# Fitting an antibody to a charged helical surface

A protein surface that mixes charge with exposed hydrocarbon poses two chemical problems at once: a binder must cover the nonpolar groups, yet find partners for any polar groups it strips of water. The mostly helical site on this STAS/SEC14 domain-containing protein from Endozoicomonadaceae was such a surface, with leucines lying among acidic and basic side chains. The binder was an antibody Fv. All structures and binding effects described here were predicted by computation, not measured in a laboratory.

Target sequence: MKTVADVNAIQMRGWPQVELEFVRQASDDEALQWLEDMNGLLARKQPFVMLIHARPNSQFSPEARKALGLWFKEQRANLGQYCLGVARLVDNVEQGQRVVGEKMQAAMPFPMMAVTSVHAANHWLRQQLN

Starting Fv: VH: QVQLLESGAELARPGASVKLSCKASGYTFTDYDMQWVRQRPGQGLEWIGAIFPFNGDTRYSQKFKGKATLTADTSSSTASMQLSSLASEDSAVYYCARGNEPLTYWGQGTSVTVSS VL: DIQMTQSPSSLSASLGGKVTITCKANQDIDYALAWYQHKPGKGPRLLIYYAFLKRSGISSRFSGSGSGRDYSFSISNLEPEDAATYYCLQFKSDLLTFGGGTKLEIK

A model of the two together, with the target as the first chain:
């Protein structure tokens, strides 16, 4: 039987719909590993979409968040070229506006949308892959 | 338990070629770059190049272009580097390392000695 | 290619002391820098990436800092096992470059 501590903090699977779940707060080493995994996806040089679900209390440490920001800045062009859309799975509209606000959407190199169900996510992401 | 197991030491004559191998285990071989680094006696680490086994894409340091050729065999999870036209300055320890920036896991190193 | 100038090339320090090693890039690398420890007969060991982010299991005695072109790595409360050669590595470019290395002796 696995406890929450036994489960990987960051779970990423699937292609060309990449499903990413932040299950618990990752250690800085786990965050590093995930950035390395993302570089591997981008190195494929093939279009993909992402479904992202962040569970409560899964935010990175301040230092890991800075590293993620630096990584994103470096990979921005690659993300714009290969990532065709990102759906954020959220509990409700209020959360959606907090995590995918108008400024965030305008700043991203890909279309981004908050969704409240996996069905809505899959429908929208399929459209982005066409 | 990511492990990178490099091939054994090589002794070669000037002008010859050698092929070094790096067998990977404990992860999905096609998901990560395999990179190569050397250290000549009394010198620092030098980056040689990288291969992405998913699609075979390669990149090389300008210094090693034409000297090193990187390949990957996904069926055996093995990356290889061929060094051609060996000269005494190619005597070094050669490392494989897994990483898509930075280099996180390293092999134990393979010694290559080029002597007349 | 991005070039890294690492200094000093060698140093000797006493147990319990502190050392600082620097790397300077020939262009802005915006924190895209890692620090490695290398001991004979083993592959290098990643200590710090993105200039400041320590890997799990790395002692709090190790730290990294810097920005732009100028980066520093420090070891405090030196222990005998800290004797090694230390390298910076820039990864701003996908053509990677190491600094020249710093050999640390503990005496």
């Amino acid at each position: 039987m696995k406890t929450v501590a036994d489960v990987n903090a960051i779970q990423m699977r699937g292609w060309p719909q990449v499903e990413l779940e932040f299950v618990r707060q990752a250690s800085d080493d786990e965050a590093l590993q995930w950035l390395e995994d993302m570089n591997g996806l981008l190195a494929r040089k093939q279009p993909f979409v992402m479904l992202i679900h962040a569970r409560p209390n899964s935010q990175f440490s301040p230092e890991a968040r800075k590293a993620l920001g630096l990584w994103f800045k470096e990979q921005r062009a690659n993300l714009g070229q290969y990532c065709l859309g990102v759906a954020r799975l959220v509990d409700n509209v209020e959360q959606g506006q907090r995590v995918v606000g108008e400024k965030m959407q305008a700043a991203m190199p890909f279309p981004m949308m908050a969704v409240t169900s996996v069905h809505a996510a899959n429908h929208w992401l399929r459209q982005q892959l066409n | 338990q990511v492990q990178l197991l490099e091939s054994g030491a090589e002794l070669a004559r000037p002008g010859a070629s050698v092929k070094l191998s790096c067998k990977a285990s404990g992860y999905t071989f096609t998901d990560y770059d395999m990179q190569w680094v050397r250290q000549r006696p009394g010198q620092g680490l030098e980056w040689i190049g990288a291969i992405f086994p998913f699609n075979g894409d390669t990149r090389y340091s300008q210094k090693f272009k034409g000297k090193a050729t990187l390949t990957a065999d996904t069926s055996s999870s093995t990356a290889s580097m061929q060094l051609s036209s060996l000269a005494s300055e190619d005597s070094a320890v050669y490392y494989c390392a897994r990483g898509n920036e930075p280099l996180t896991y390293w092999g134990q190193g393979t010694s290559v000695t080029v002597s007349s | 290619d991005i070039q890294m100038t690492q200094s000093p090339s060698s140093l000797s320090a006493s147990l319990g002391g502190k050392v600082t090693i620097t790397c300077k890039a020939n262009q802005d690398i915006d924190y895209a820098l890692a620090w490695y420890q290398h001991k004979p007969g083993k592959g290098p060991r990643l200590l710090i990436y993105y200039a400041f982010l320590k890997r799990s299991g790395i002692s709090s005695r190790f730290s990294g800092s810097g920005s732009g072109r100028d980066y520093s790595f420090s070891i405090s409360n030196l222990e005998p096992e800290d004797a090694a050669t230390y390298y910076c590595l820039q990864f701003k470019s996908d053509l990677l470059t190491f600094g020249g290395g710093t050999k640390l002796e503990i005496k």

The prefixes H: and L: mark the binder's heavy and light chains, and target residues have no prefix. Numbering is sequential along each chain. Each trial began from the running best, initially the starting Fv.

## Trial 1: H:Tyr32Phe/L:Leu53Arg

H:Tyr32 hydrogen-bonded to Gln33 and Asp37, while L:Leu53 lay against Asp28 and Glu63. Given H:Tyr32Phe/L:Leu53Arg, the Fv was predicted to bind far worse, and the pair was dropped. No reliable binding geometry emerged. Losing the tyrosine hydroxyl or accommodating a long arginine could each have been responsible.

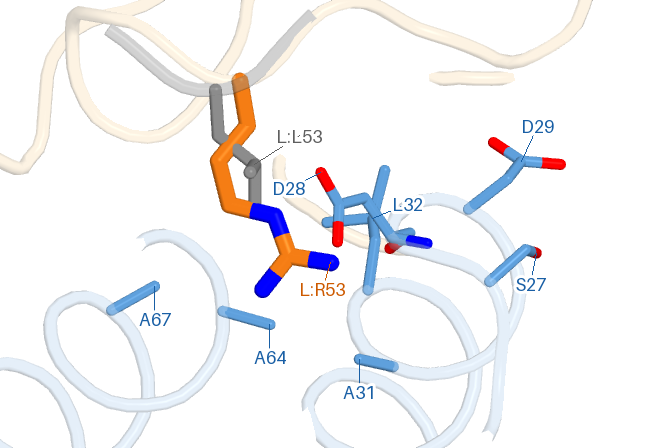
L:Leu53Arg is overlaid on the earlier pose, with the old side chain gray, the new one orange, and target residues including Asp28, Asp29 and Leu32 blue. In every panel, a dashed line is a polar contact in that particular model; the description keeps to bonds found in a majority of the models.

## Trial 2: H:Tyr32Arg/L:Tyr50Asp

H:Tyr32Arg/L:Tyr50Asp replaced two tyrosines, the first bonded to Gln33 and Asp37, the second covering Ala67 and Leu70. For predicted binding, the pair was severely detrimental and was discarded. The complex could not be modelled with confidence, though a carboxylate would plausibly be costly to bury against nonpolar residues.

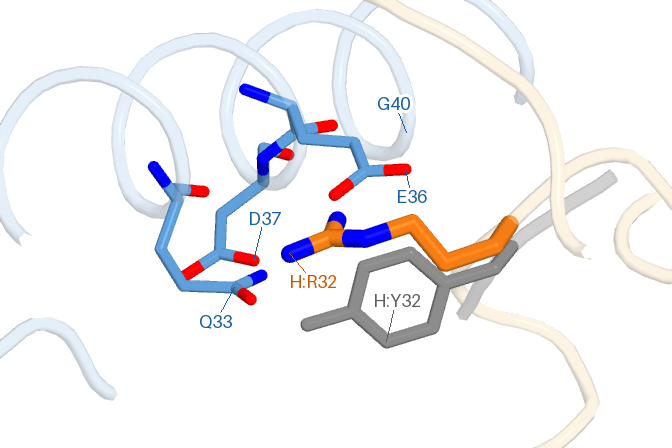
H:Tyr32Arg is overlaid on the earlier pose beside Gln33, Glu36 and Asp37.

## Trial 3: L:Tyr50Gln/L:Arg55Lys

L:Tyr50Gln/L:Arg55Lys altered the ring over Ala67 and Leu70 and the salt-bridge partner of Asp29. The calculation placed this variant far below the running best, with no dependable pose. Because lysine preserved the charge, the polar glutamine was the likelier cause, although neither swap was tested alone.

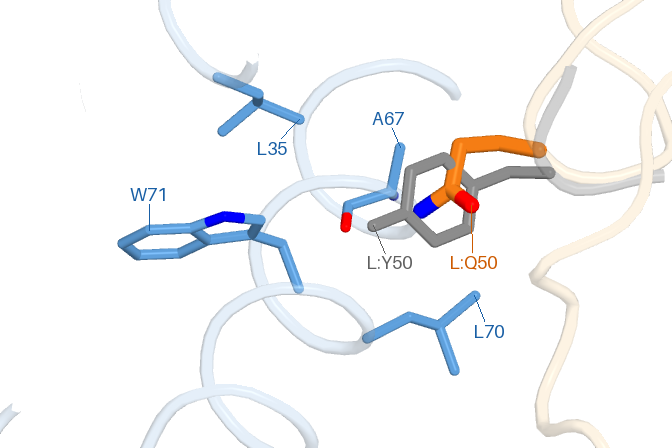
L:Tyr50Gln is overlaid on the earlier pose near Leu35, Ala67, Leu70 and Trp71.

## Trial 4: L:Tyr31Phe

L:Tyr31 rested on Lys66 and Leu70. With L:Tyr31Phe, the Fv was expected to bind about as well, so the tyrosine stayed. Phenylalanine kept both contacts, suggesting that the ring mattered more than its hydroxyl.

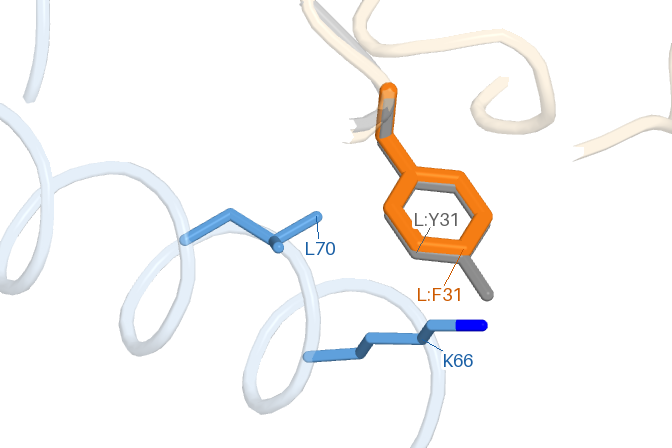
L:Tyr31Phe is shown with Lys66 and Leu70.

## Trial 5: L:Phe52Ile

L:Phe52 spanned Glu63, Lys66 and Leu70. For modelled binding, L:Phe52Ile was strongly detrimental and was rejected. Isoleucine reached only Lys66. Elsewhere, L:Leu53 left Asp28 and the H:Asn100 backbone lost its hydrogen bond to Glu36. Hydrophobicity alone was apparently insufficient, as the shorter, branched side chain could not cover the same surface.

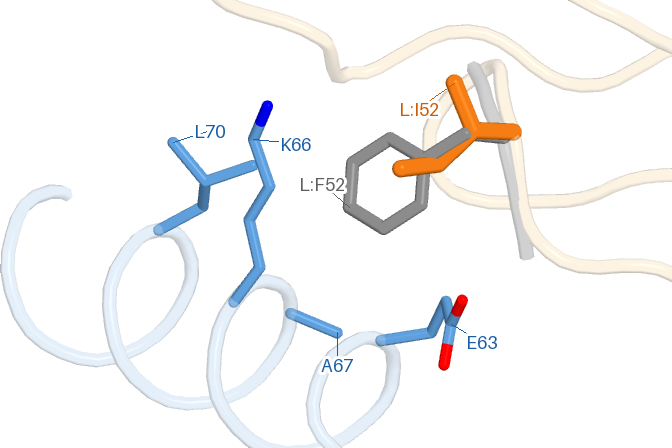
L:Phe52Ile is shown among Glu63, Lys66, Ala67 and Leu70.

## Trial 6: H:Arg98Gly/H:Pro102Val

H:Arg98 hydrogen-bonded to Gln33 and formed a salt bridge with Glu36, which H:Pro102 only grazed. The prediction put H:Arg98Gly/H:Pro102Val below the running best. The Fv took a different pose, with valine against Leu70 and glycine making no lasting contact. Removing the arginine anchor, loosening the heavy-chain CDR3 loop, or both may have allowed the shift.

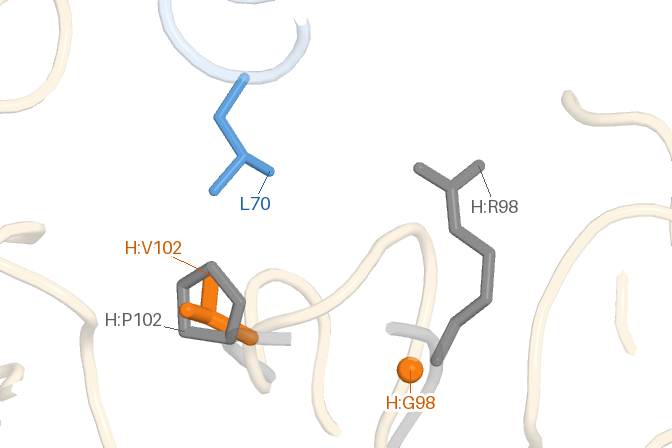
H:Arg98Gly/H:Pro102Val is shown with Leu70, the old binder overlaid on the new pose.

## Trial 7: L:Tyr49Asn

The framework residue L:Tyr49 pressed against Leu32. Given L:Tyr49Asn, the Fv was predicted to bind better, and it became the running best. Asparagine still touched Leu32, while Asn39 exchanged its hydrogen bond to the H:Asn100 backbone for one to H:Glu101. A smaller side chain may have eased the fit, but the contacts did not clearly explain the gain.

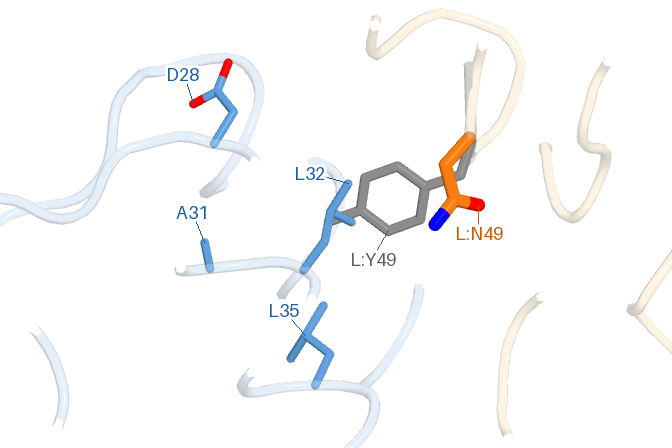
L:Tyr49Asn is shown near Asp28, Ala31, Leu32 and Leu35.

## Trial 8: L:Tyr50Met

L:Tyr50 now covered Leu32 as well as Ala67 and Leu70. For computed binding, L:Tyr50Met was roughly neutral and was not adopted. Methionine retained only Leu70, Asn39 returned to H:Asn100, and Asp29 lost its bonds to L:Arg55 and L:Ser56. A sizeable nonpolar side chain thus seemed adequate here, and the Asp29 bonds seemed dispensable.

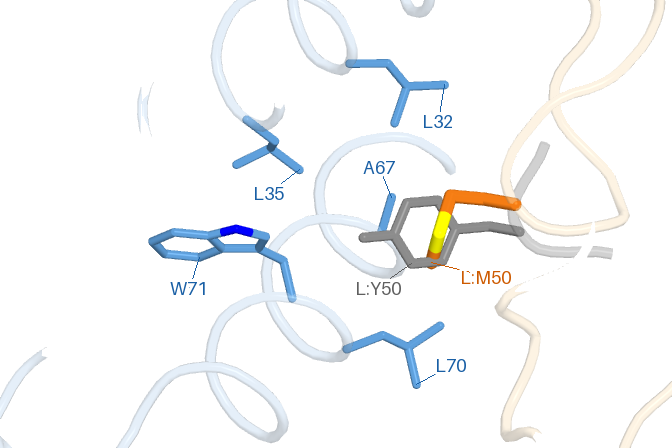
L:Tyr50Met is shown with Leu32, Leu35, Ala67 and Leu70.

## Trial 9: H:Asn55Glu/L:Ser56Met

H:Asn55 hydrogen-bonded to the backbone of Ala43, and the L:Ser56 backbone bonded to Asp29. Modelling placed H:Asn55Glu/L:Ser56Met far below the running best and left its pose uncertain. Ionized glutamate cannot donate a side-chain hydrogen bond to a backbone carbonyl, which offered one explanation, though the bulkier methionine may also have interfered.

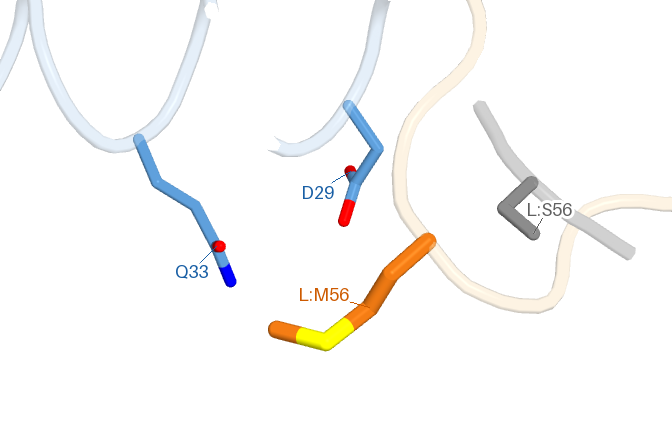
L:Ser56Met is shown beside Asp29 and Gln33.

## Trial 10: H:Phe54Ile/L:Tyr31Phe

H:Phe54 lay on Arg44 and Gln46, while L:Tyr31 now hydrogen-bonded to Lys66 besides touching it and Leu70. With H:Phe54Ile/L:Tyr31Phe, the Fv was expected to bind far worse, and neither swap was kept. No trustworthy pose was found. The earlier tolerance of L:Tyr31Phe cast suspicion on losing the heavy-chain ring, although the tyrosine hydroxyl might have mattered more in this background.

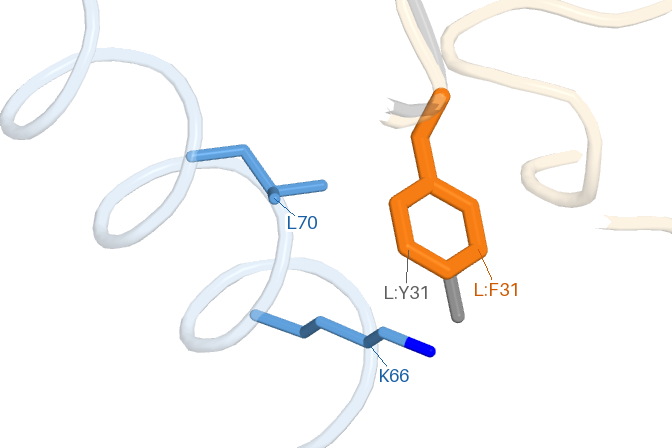
L:Tyr31Phe is shown next to Lys66 and Leu70.

## Trial 11: L:Asn49Asp/L:Tyr50Ser

L:Asn49 and L:Tyr50 both touched Leu32, and the tyrosine extended to Ala67 and Leu70. For predicted binding, L:Asn49Asp/L:Tyr50Ser was highly detrimental and was set aside. Its contacts could not be assigned reliably, but a charge and a small polar group were probably poor cover for this hydrophobic patch.

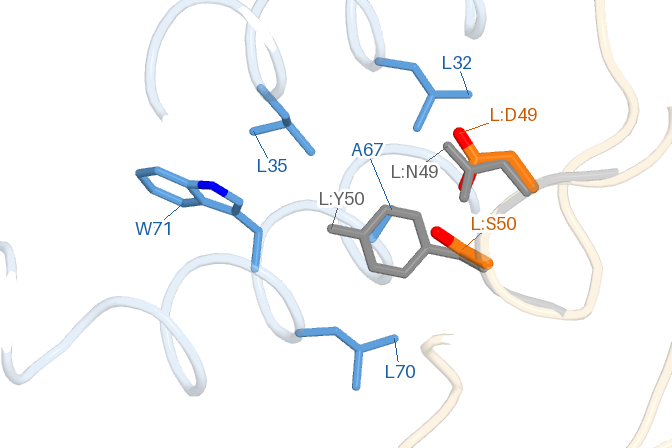
L:Asn49Asp/L:Tyr50Ser is overlaid on the earlier pose near Leu32, Leu35, Ala67 and Leu70.

## Trial 12: H:Phe54Tyr/L:Ala32Phe

H:Phe54 contacted Arg44 and Gln46, whereas L:Ala32 had no persistent target partner. The calculation ranked H:Phe54Tyr/L:Ala32Phe above the running best, and both swaps were carried forward. Tyrosine stayed on Arg44 and hydrogen-bonded to Gln46, while phenylalanine reached Leu70 and Glu74. H:Glu101 also met Glu36, and L:Arg55 lost its salt bridge. Either the added hydrogen bond or the newly covered surface could have supplied the gain.

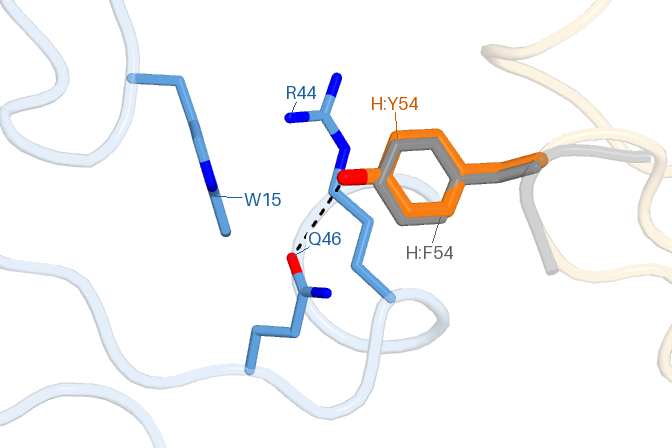
H:Phe54Tyr is shown with Trp15, Arg44 and Gln46.

## Trial 13: L:Tyr50Trp/L:Arg55Ser

L:Tyr50 still covered Leu32, Ala67 and Leu70, but L:Arg55 now only brushed Asp29. Given L:Tyr50Trp/L:Arg55Ser, the Fv was predicted to bind far worse, and the running best stood. Tryptophan added contact with Trp71, and serine remained marginal. However, L:Phe32 lost Leu70, and H:Asn100 replaced H:Glu101 at Glu36 and Asn39. The larger ring may have crowded its neighbours, or removing positive charge near Asp29 may have hurt.

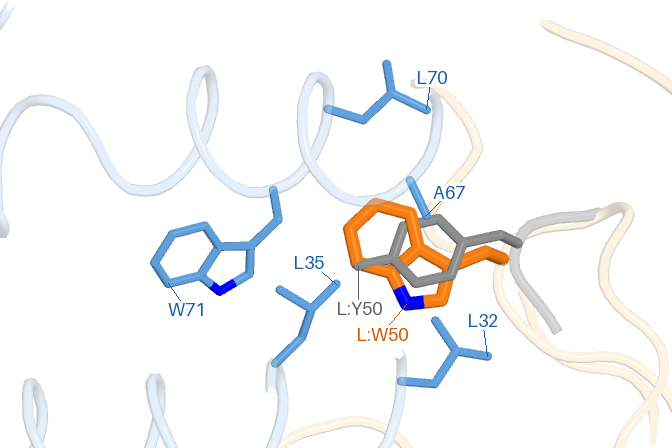
L:Tyr50Trp is shown among Leu32, Ala67, Leu70 and Trp71.

## Trial 14: H:Glu101Gly

H:Glu101, in CDR3, hydrogen-bonded to Asn39 and lay against Glu36. For modelled binding, H:Glu101Gly was beneficial and joined the running best. Glycine made no stable contact itself, but H:Asn100 engaged Glu36 and H:Tyr32 bonded to Gln33. In exchange, H:Tyr32 lost packing against Glu36 and Asp37, and H:Arg98 lost its salt bridge. Relief of repulsion between the two glutamates was a likely reason, perhaps aided by glycine's flexibility.

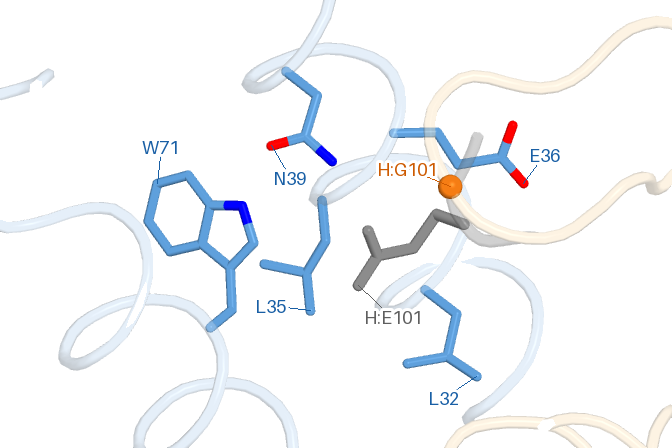
H:Glu101Gly is shown near Leu35, Glu36, Asn39 and Trp71.

## Trial 15: H:Asp31Asn/H:Thr104Val

H:Asp31 formed a salt bridge with Arg44, and H:Thr104 hydrogen-bonded to Glu36. The prediction placed H:Asp31Asn/H:Thr104Val about level with the running best, which was retained. Asparagine only skimmed Gly40 and Arg44, and valine scarcely reached Glu36. The original bonds may have done little more than repay the cost of displacing water.

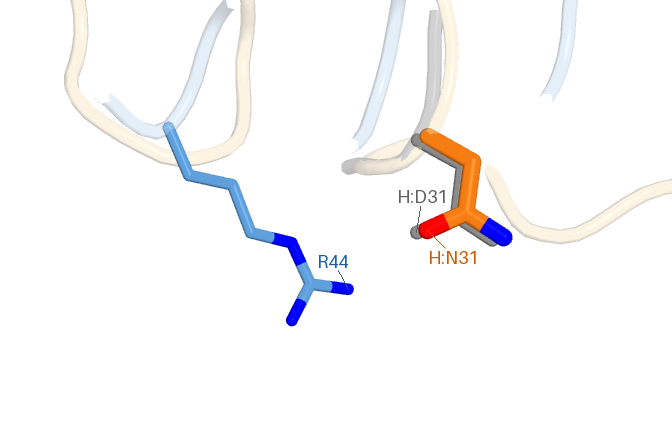
H:Asp31Asn is shown beside Arg44.

## The design with H:Phe54Tyr/H:Glu101Gly/L:Ala32Phe/L:Tyr49Asn

The overall best design combined the swaps from trials 7, 12 and 14. It was predicted to bind far better than the starting Fv, with a confidently modelled interface.

Final Fv: VH: QVQLLESGAELARPGASVKLSCKASGYTFTDYDMQWVRQRPGQGLEWIGAIFPYNGDTRYSQKFKGKATLTADTSSSTASMQLSSLASEDSAVYYCARGNGPLTYWGQGTSVTVSS VL: DIQMTQSPSSLSASLGGKVTITCKANQDIDYFLAWYQHKPGKGPRLLINYAFLKRSGISSRFSGSGSGRDYSFSISNLEPEDAATYYCLQFKSDLLTFGGGTKLEIK

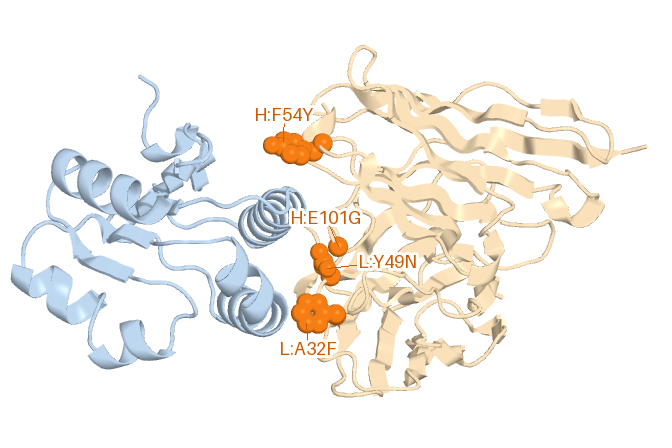
The final complex is shown with the target pale blue, the binder pale orange, and side chains that differ from the start as orange spheres.

On the light chain, the predictions favored broad cover of the surface around Leu32, Lys66 and Leu70. Aromatic rings at L:31, L:32 and L:52 supplied it, together with tyrosine or methionine at L:50, leucine at L:53 and a compact asparagine at L:49. They disfavored isoleucine at L:52. Aspartate, glutamine, serine and tryptophan at L:50 also fared poorly, although each came with a second swap.

On the heavy chain, the predictions favored rings at H:52 and H:54 against Arg44, and hydrogen-bonding side chains at H:Tyr32, H:Asn55, H:Arg98 and H:Asn100 along the helix from Gln33 to Ala43, though none was tested in isolation. Salt bridges to Asp29 and Arg44 appeared expendable. An acidic side chain facing Glu36 was best avoided: at H:101, modelled binding was better with no side chain at all.